The starting design is an 84-residue minibinder modelled against a bifunctional 4-hydroxy-2-oxoglutarate aldolase/2-dehydro-3-deoxy-phosphogluconate aldolase from Streptomyces.

Target sequence: MTASVVSVLSGARILPVLTVPSVATAGPLADALTAGGARCAEVTFRTPDAEQVVKAMAAHGGLAVGAGAVLTSEQVERAVVAGARFVVSPGYDAEVVATCRELDVPVVPGVATATEVMRVLRAGLDTVKLFPAEPLGGMGMLKALAAPFPRARFLPT

Starting binder: GERVFDAVQEVKRIIRNFPEIIFANPEKYGLDPSEFPKGSSPFDANATFRYITDGPPFSPEEIAEIDEFADELIEEARRRRRRR

Folding the sequences together gives this model.
Amino acid sequence: MTASVVSVLSGARILPVLTVPSVATAGPLADALTAGGARCAEVTFRTPDAEQVVKAMAAHGGLAVGAGAVLTSEQVERAVVAGARFVVSPGYDAEVVATCRELDVPVVPGVATATEVMRVLRAGLDTVKLFPAEPLGGMGMLKALAAPFPRARFLPT
Amino acid sequence: GERVFDAVQEVKRIIRNFPEIIFANPEKYGLDPSEFPKGSSPFDANATFRYITDGPPFSPEEIAEIDEFADELIEEARRRRRRR
């Protein structure tokens, strides 16, 4: 049974999105987030050692750790091997989505247009994020974009 | 039983504790504050939060309140680091 991103993150109210430049900070960061009440974290793949950060934070055991800013199938593979339980991408890429499906890991693509939402839904996914949310108008844009798509789940930012 | 729990206050508590725990005592975690590149701190660089819940969804007004709170904390942290 393929888990949805909502199921993987059940019980969490907020998903911190983190860029962590030093692997040495990963363990203490996981301790601090857990002590503060967070149950999950998304580690962006914008730094050279992001895979190692995912591995260290996932090994902590107190957080459901995902990989964000994922652009390529290779990054998906590296993230999943490191222990990522979900993937977030800034846009829709068919190879990224196909790799996530093959590895049985949920993916949340970013969208900015109705066409992109339609593509995500045709790929069999049901969860997206508005990206970039603030420049596009934030919650107002999210509501407008979501209105024709009752089957799509938009994660507010 | 019905919960009288305020989810917005819970989220604010998480956000407030994150910078206080790490940035107040980086040496406790074996970290040098000068090794936190400007703009790449987990708090400063990624104050973006996604609202994922299997409970009642946050209203747009609640999300705006949380976002404003987070932005204020991030800006204050940046000002403090610039002054040092």

The binder lays its strand alongside a target strand, with Thr48, Arg50 and the adjoining Ile52 hydrogen-bonding, backbone to backbone, to target Val17, Leu15 and Arg13. Its first helix covers the neighboring surface, where Phe18 meets target Leu29 and Leu33 and Glu10 forms a salt bridge with target Arg13. All structures and outcomes here come from computation, not experiment. Each variant is compared with the parent sequence, the best design up to that point.

## Variant 1: positions 11 and 18

Val11→Leu with Phe18→Ile gives a poorer predicted binder. In the parent, Val11 rests on target Ile14, and Phe18 on target Leu29 and Leu33. Both replacements are still hydrophobic, but the variant cannot be placed reliably, so contacts offer no explanation.

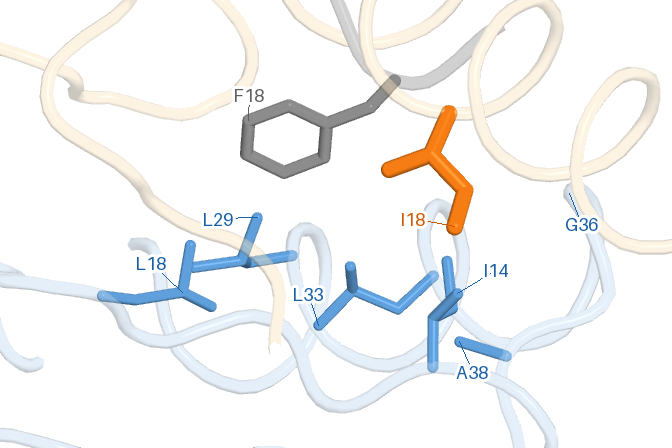
Binder Phe18→Ile near target Leu29 and Leu33, with the old side chain gray, the new one orange and target residues blue. Only one of the repeated predictions is pictured each time, with dashes for its possible hydrogen bonds; the discussion ignores those that don't recur across predictions.

## Variant 2: positions 17 and 48

Asn17→Arg with Thr48→Glu ranks worse. The binder's Asn17 only grazes target Gly36, and Thr48 pairs with target Val17 through its backbone. The model settles on no clear binding mode, leaving the cause open.

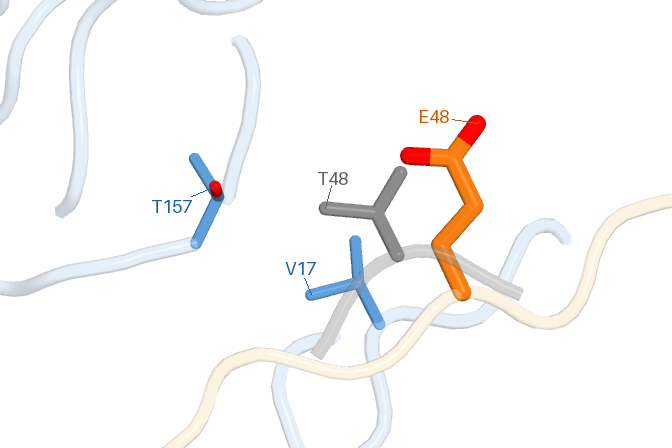
Binder Thr48→Glu beside target Val17 and Thr157.

## Variant 3: positions 17, 18, 46 and 48

With Asn17→Arg, Phe18→Ile, Asn46→Trp and Thr48→Glu together, predicted affinity is far higher, and this becomes the parent sequence. The binder shifts on the target. Arg17 now lies against target Gly36, Ile18 covers target Leu33 and Gly36, and Glu48 keeps the backbone bond to target Val17 while also leaning on it. Where Asn46 made only glancing contact, Trp46 reaches target Leu18 and Leu29.

Covering those leucines with a nonpolar side chain is a plausible source of the gain, though no variant isolates it. The other three substitutions all appeared in poorer variants, so their value may depend on context.

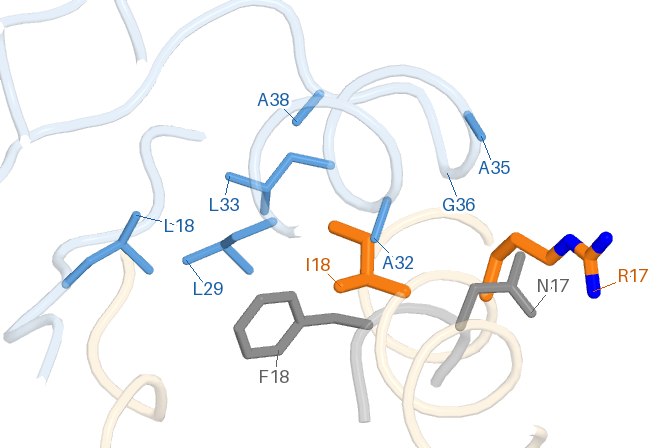
Binder Phe18→Ile and Asn17→Arg near target Leu29, Leu33 and Gly36.

## Variant 4: positions 10 and 51

The pair Glu10→Asp and Tyr51→Asp is computed to be strongly unfavorable, and yields no dependable complex. In the parent, Glu10 forms a salt bridge with target Arg13 and Tyr51 lies on target Ile14. Swapping that ring for a carboxylate beside a hydrophobic residue may be costly, as may shortening the acid at position 10.

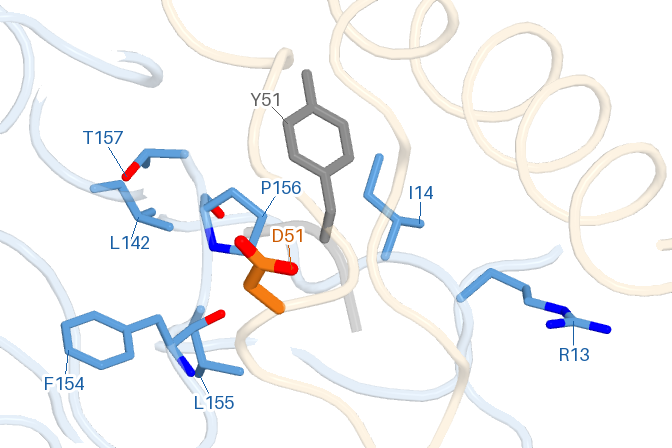
Binder Tyr51→Asp, laid onto the parent's pose, near target Ile14 and Pro156.

## Variant 5: positions 11 and 55

Val11→Leu with Gly55→Asp ranks better, and both are carried forward. Leu11 touches target Arg13, as the valine did. Gly55 only brushed target Arg153, whereas Asp55 makes a backbone hydrogen bond to target Arg13. The salt bridges also rearrange: binder Asp54 gains one with target Arg153, while those from Glu10 to target Arg13 and Arg50 to target Glu42 disappear. An acidic loop may suit this arginine-bearing patch, but the two substitutions cannot be separated.

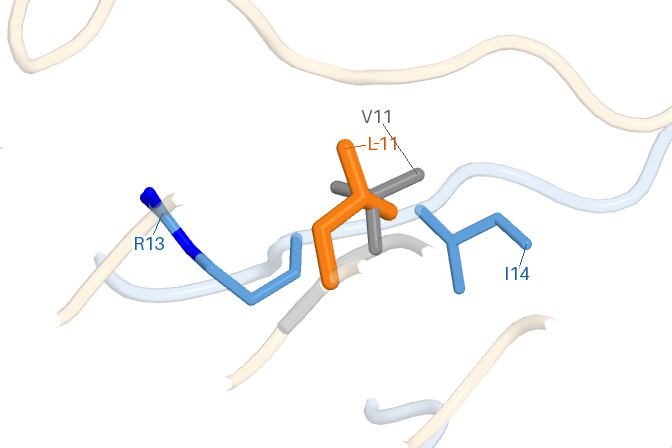
Binder Val11→Leu beside target Arg13 and Ile14.

## Variant 6: positions 9, 50, 53 and 54

Combining Gln9→Glu, Arg50→Gln, Thr53→Ser and Asp54→Glu makes a much poorer predicted binder. Positions 9 and 53 have little or no target contact either way. Gln50 keeps the strand pairing and removes a positive charge near target Lys129, evidently without rescuing the variant. Glu54 abandons target Arg153 for the backbone of target Ser10 and Gly11, and Asp55 loses its bond to target Arg13. The disturbed loop is a likely contributor.

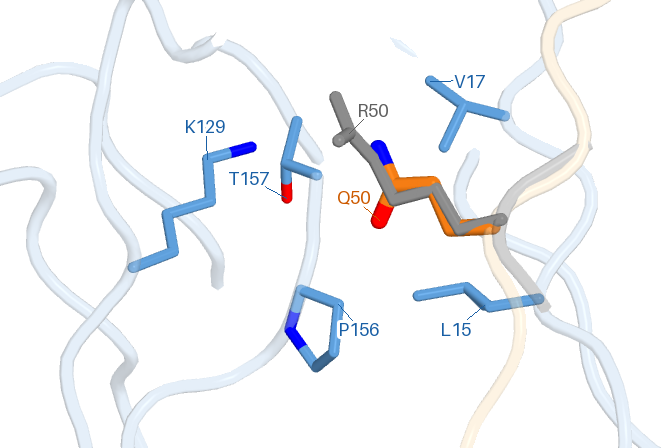
Binder Arg50→Gln near target Leu15, Val17 and Lys129.

## Variant 7: positions 17, 50, 54 and 55

Predicted affinity is far lower with Arg17→Ala, Arg50→Val, Asp54→Lys and Asp55→Thr. No trustworthy pose emerges. Judging from the parent, the shorter side chains at 17 and 50 would cover less of target Gly36 and Val17, and Lys54 would face target Arg153 with a like charge where there was a salt bridge.

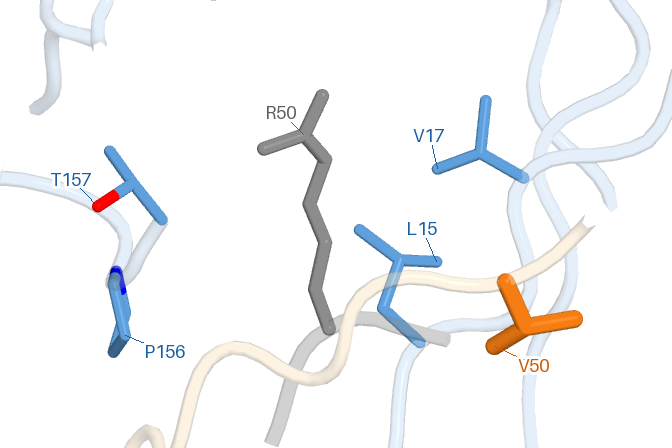
Binder Arg50→Val, laid onto the parent's pose, beside target Leu15 and Val17.

## Variant 8: positions 14 and 21

The variant carrying Ile14→Val and Ile21→Leu is expected to be a much weaker binder. The binder's Ile14 sits against target Arg13, Ile14 and Gly37, and its Ile21 against target Ala32 and Ala35. Both replacements make only marginal contact, the pose moves, and binder Phe49 loses target Pro16. These are chemically mild changes, which suggests that this helix face depends on exact shape.

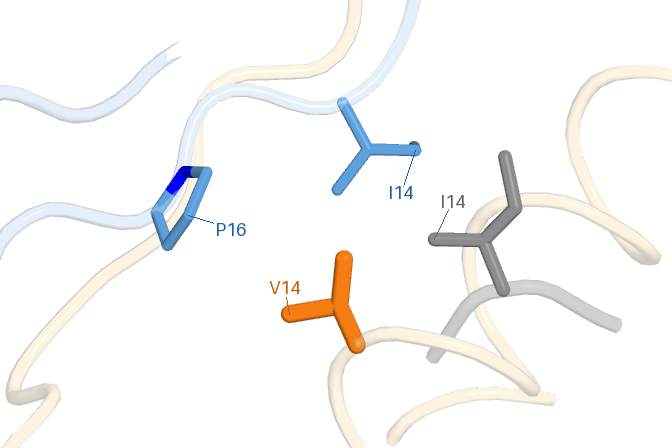
Binder Ile14→Val near target Ile14 and Pro16, with the parent laid onto the new pose.

## Variant 9: positions 29 and 47

Tyr29→Phe with Ala47→Ile leaves predicted affinity about the same, and the parent sequence stays. Phe29 meets target Pro28, Leu29 and Ala32 just as the tyrosine does, so the hydroxyl appears dispensable. Ile47 reaches target Leu18, which alanine hardly did, but binder Trp46 loses that same contact, perhaps cancelling the benefit.

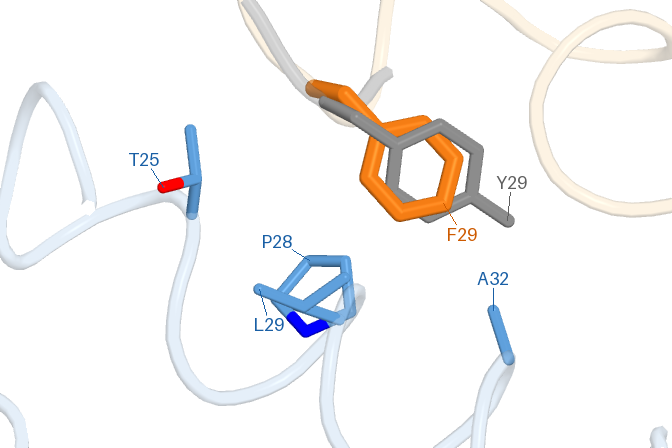
Binder Tyr29→Phe near target Pro28, Leu29 and Ala32.

## Variant 10: positions 10, 17, 28 and 55

Together, Glu10→Ile, Arg17→Leu, Lys28→Arg and Asp55→Glu rank far worse. In the parent, Glu10 and Asp55 both engage target Arg13, Arg17 contacts target Gly36, and Lys28 touches target Pro28. Altering both acids around that arginine could matter, but the variant's placement is too uncertain to tell.

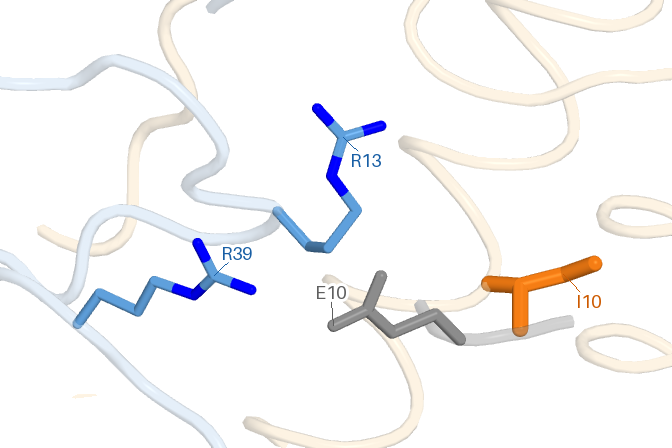
Binder Glu10→Ile, laid onto the parent's pose, near target Arg13 and Arg39.

## Variant 11: positions 17, 47, 48 and 54

Arg17→Thr, Ala47→Leu, Glu48→Arg and Asp54→Tyr are computed to be highly unfavorable as a set. Thr17 still touches target Gly36, and Leu47 gains target Leu18. Tyr54 spreads over target Arg153, Phe154 and Leu155 and makes new hydrogen bonds, but gives up the salt bridge. Arg48 keeps its backbone pairing while bringing a like charge near target Arg46, and binder Ala7, Glu10 and Ile14 all lose target Arg13. The new contacts apparently do not repay these losses.

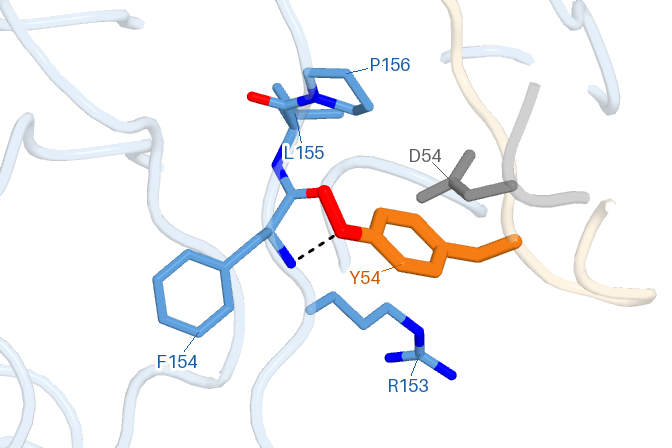
Binder Asp54→Tyr beside target Arg153, Phe154, Leu155 and Pro156.

## Variant 12: positions 14, 48, 49 and 58

A much weaker binder is expected from Ile14→Phe, Glu48→Gln, Phe49→Met and Phe58→Met, and no convincing complex forms in the model. The parent's Ile14 and Phe49 both contact target Ile14, Glu48 pairs with target Val17, and Phe58 is peripheral. A ring may be too bulky at position 14, and flexible methionine may replace Phe49 poorly.

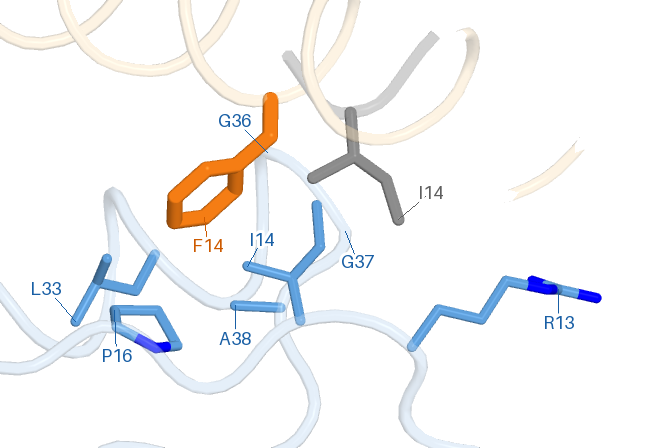
Binder Ile14→Phe near target Arg13, Ile14 and Gly37.

## Variant 13: positions 7 and 58

Ala7→Leu with Phe58→Pro is a far poorer predicted binder, with no well-defined pose. The parent's Ala7 lies against target Arg13, which Phe58 only skims. Leucine might crowd the arginine, or proline might distort the binder's loop, but the contacts cannot decide between these.

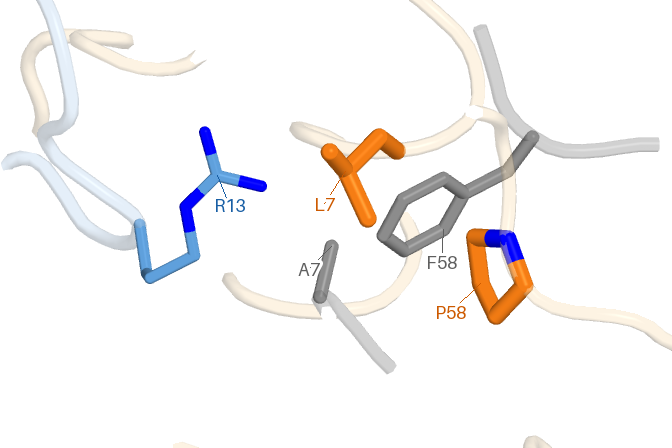
Binder Ala7→Leu and Phe58→Pro, laid onto the parent's pose, near target Arg13.

## Variant 14: positions 14 and 48

Predicted affinity falls sharply with Ile14→Asn and Glu48→Tyr, and the binder's position becomes uncertain. Tyrosine could in principle keep the backbone bond to target Val17. Asparagine, however, puts a polar amide where isoleucine rested on target Ile14 and Gly37. Smaller, larger and polar residues at binder position 14 have now all accompanied large losses, though never alone.

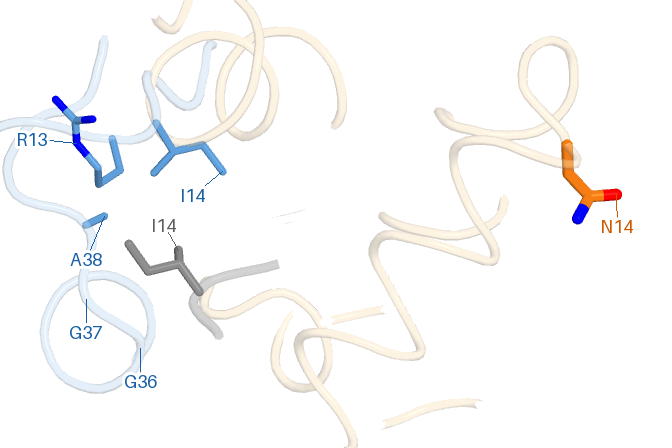
Binder Ile14→Asn, laid onto the parent's pose, near target Arg13, Ile14 and Gly37.

## Variant 15: positions 11 and 21

Leu11→Phe with Ile21→Val ranks much worse and cannot be positioned with confidence. In the parent, Leu11 contacts target Arg13, and Ile21 spans target Ala32 and Ala35. Adding bulk at one site while trimming the other may stop the helix from lying flush.

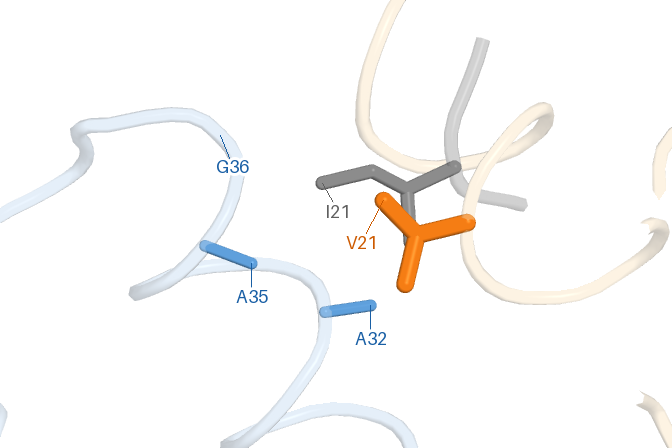
Binder Ile21→Val near target Ala32, Ala35 and Gly36.

## Variant 16: positions 46, 49, 53 and 60

The combination of Trp46→Tyr, Phe49→Val, Thr53→Met and Pro60→Trp is expected to bind far more weakly. The pose shifts, and Tyr46 contacts target Pro16 and Leu18 but loses target Leu29 and the backbone bond to target Thr19. Val49 no longer reaches target Pro16, and Met53 finds no steady partner. Trp60 adds contact with target Met139, Leu142, Lys143 and Ala146, which seemingly cannot offset the losses along the strand.

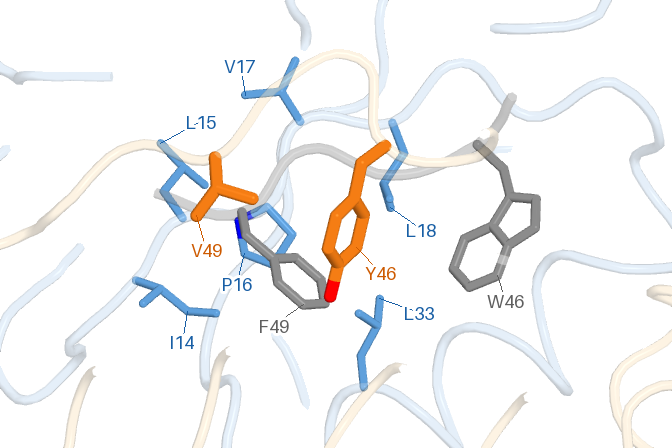
Binder Trp46→Tyr and Phe49→Val near target Ile14, Pro16 and Leu18, with the parent laid onto the new pose.

## Variant 17: positions 46 and 47

Trp46→Leu with Ala47→Leu is a better predicted binder and becomes the parent sequence. Leu46 keeps the backbone bond to target Thr19 and the contact with target Leu29, and trades target Leu18 for Val20. Leu47 takes over target Leu18, which alanine scarcely reached. Two leucines may share this hydrophobic patch better than tryptophan and alanine do. Leu47 also appeared in the much poorer variant 11, so it guarantees nothing by itself.

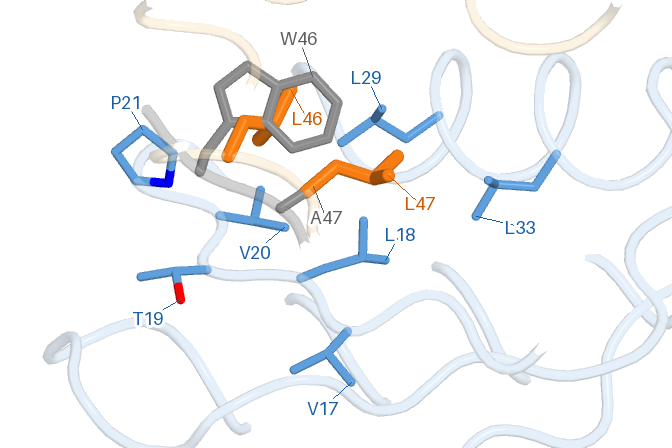
Binder Trp46→Leu and Ala47→Leu near target Leu18, Thr19, Val20 and Leu29.

## Variant 18: positions 29, 47, 50 and 51

With Tyr29→Phe, Leu47→Ile, Arg50→Lys and Tyr51→Phe, the design ranks far worse. Phe29, Ile47 and Phe51 keep their predecessors' contacts. Lys50 keeps its backbone bond to target Leu15 and adds one to target Thr157, but its side chain no longer covers Leu15. Elsewhere, binder Ile14 and Asp55 lose their contacts with target Arg13. Phe29 and Ile47 were tolerated together in variant 9, which casts suspicion on positions 50 and 51, although the contacts hardly explain so large a drop.

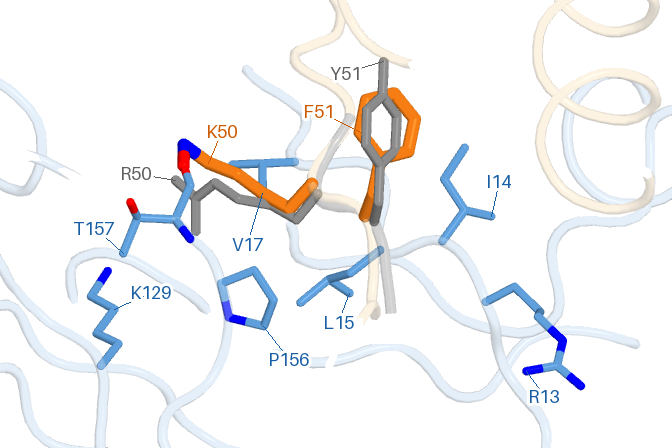
Binder Arg50→Lys and Tyr51→Phe near target Ile14, Leu15, Val17 and Thr157.

## What the predictions favor

The best design is variant 17, which ranks far better than the start and has a confidently modelled interface. It carries Val11→Leu, Asn17→Arg, Phe18→Ile, Asn46→Leu, Ala47→Leu, Thr48→Glu and Gly55→Asp.

Final binder: GERVFDAVQELKRIIRRIPEIIFANPEKYGLDPSEFPKGSSPFDALLEFRYITDDPPFSPEEIAEIDEFADELIEEARRRRRRR

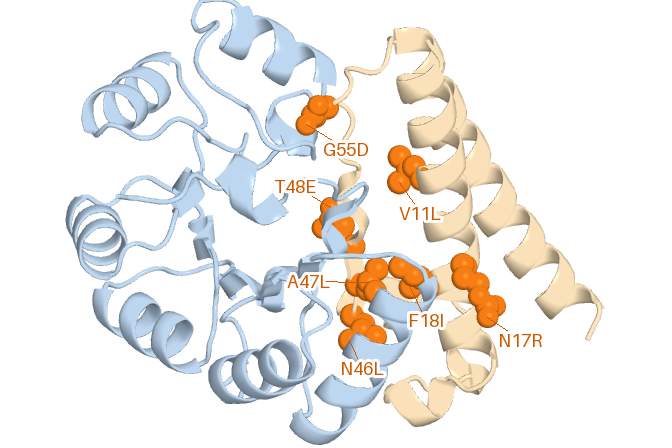
The final complex, with the target pale blue, the binder pale orange and side chains that differ from the start as orange spheres.

The predictions favor a binder that pairs with the target's exposed strand, with backbone bonds from positions 46, 48, 50 and 52 to target Thr19, Val17, Leu15 and Arg13. Hydrophobic side chains flank this pairing: leucines at 46 and 47 over target Leu18, Val20 and Leu29, and aromatic Phe49 and Tyr51 over target Ile14, with Phe49 also on Pro16. Arg50 stays despite nearby target Lys129, since every variant replacing it ranks far worse.

On the first helix, the preferred residues are closely fitting aliphatic ones: Leu11 and Ile14 against target Arg13 and Ile14, then Ile18 and Ile21 against the target helix from Ala32 to Gly36, with Arg17 alongside. Position 29 appears to accept either tyrosine or phenylalanine. In the loop, aspartates at 54 and 55 suit target Arg153 and Arg13.

The changes to avoid are reshaping binder Ile14 or Ile21, removing the rings at 49 or 51, replacing the loop aspartates, and putting positive charge at 48 or 54 near target arginines. Extra contact at the rim does not seem to compensate for a disturbed core. Because every variant combines substitutions, these preferences for individual positions remain inferences.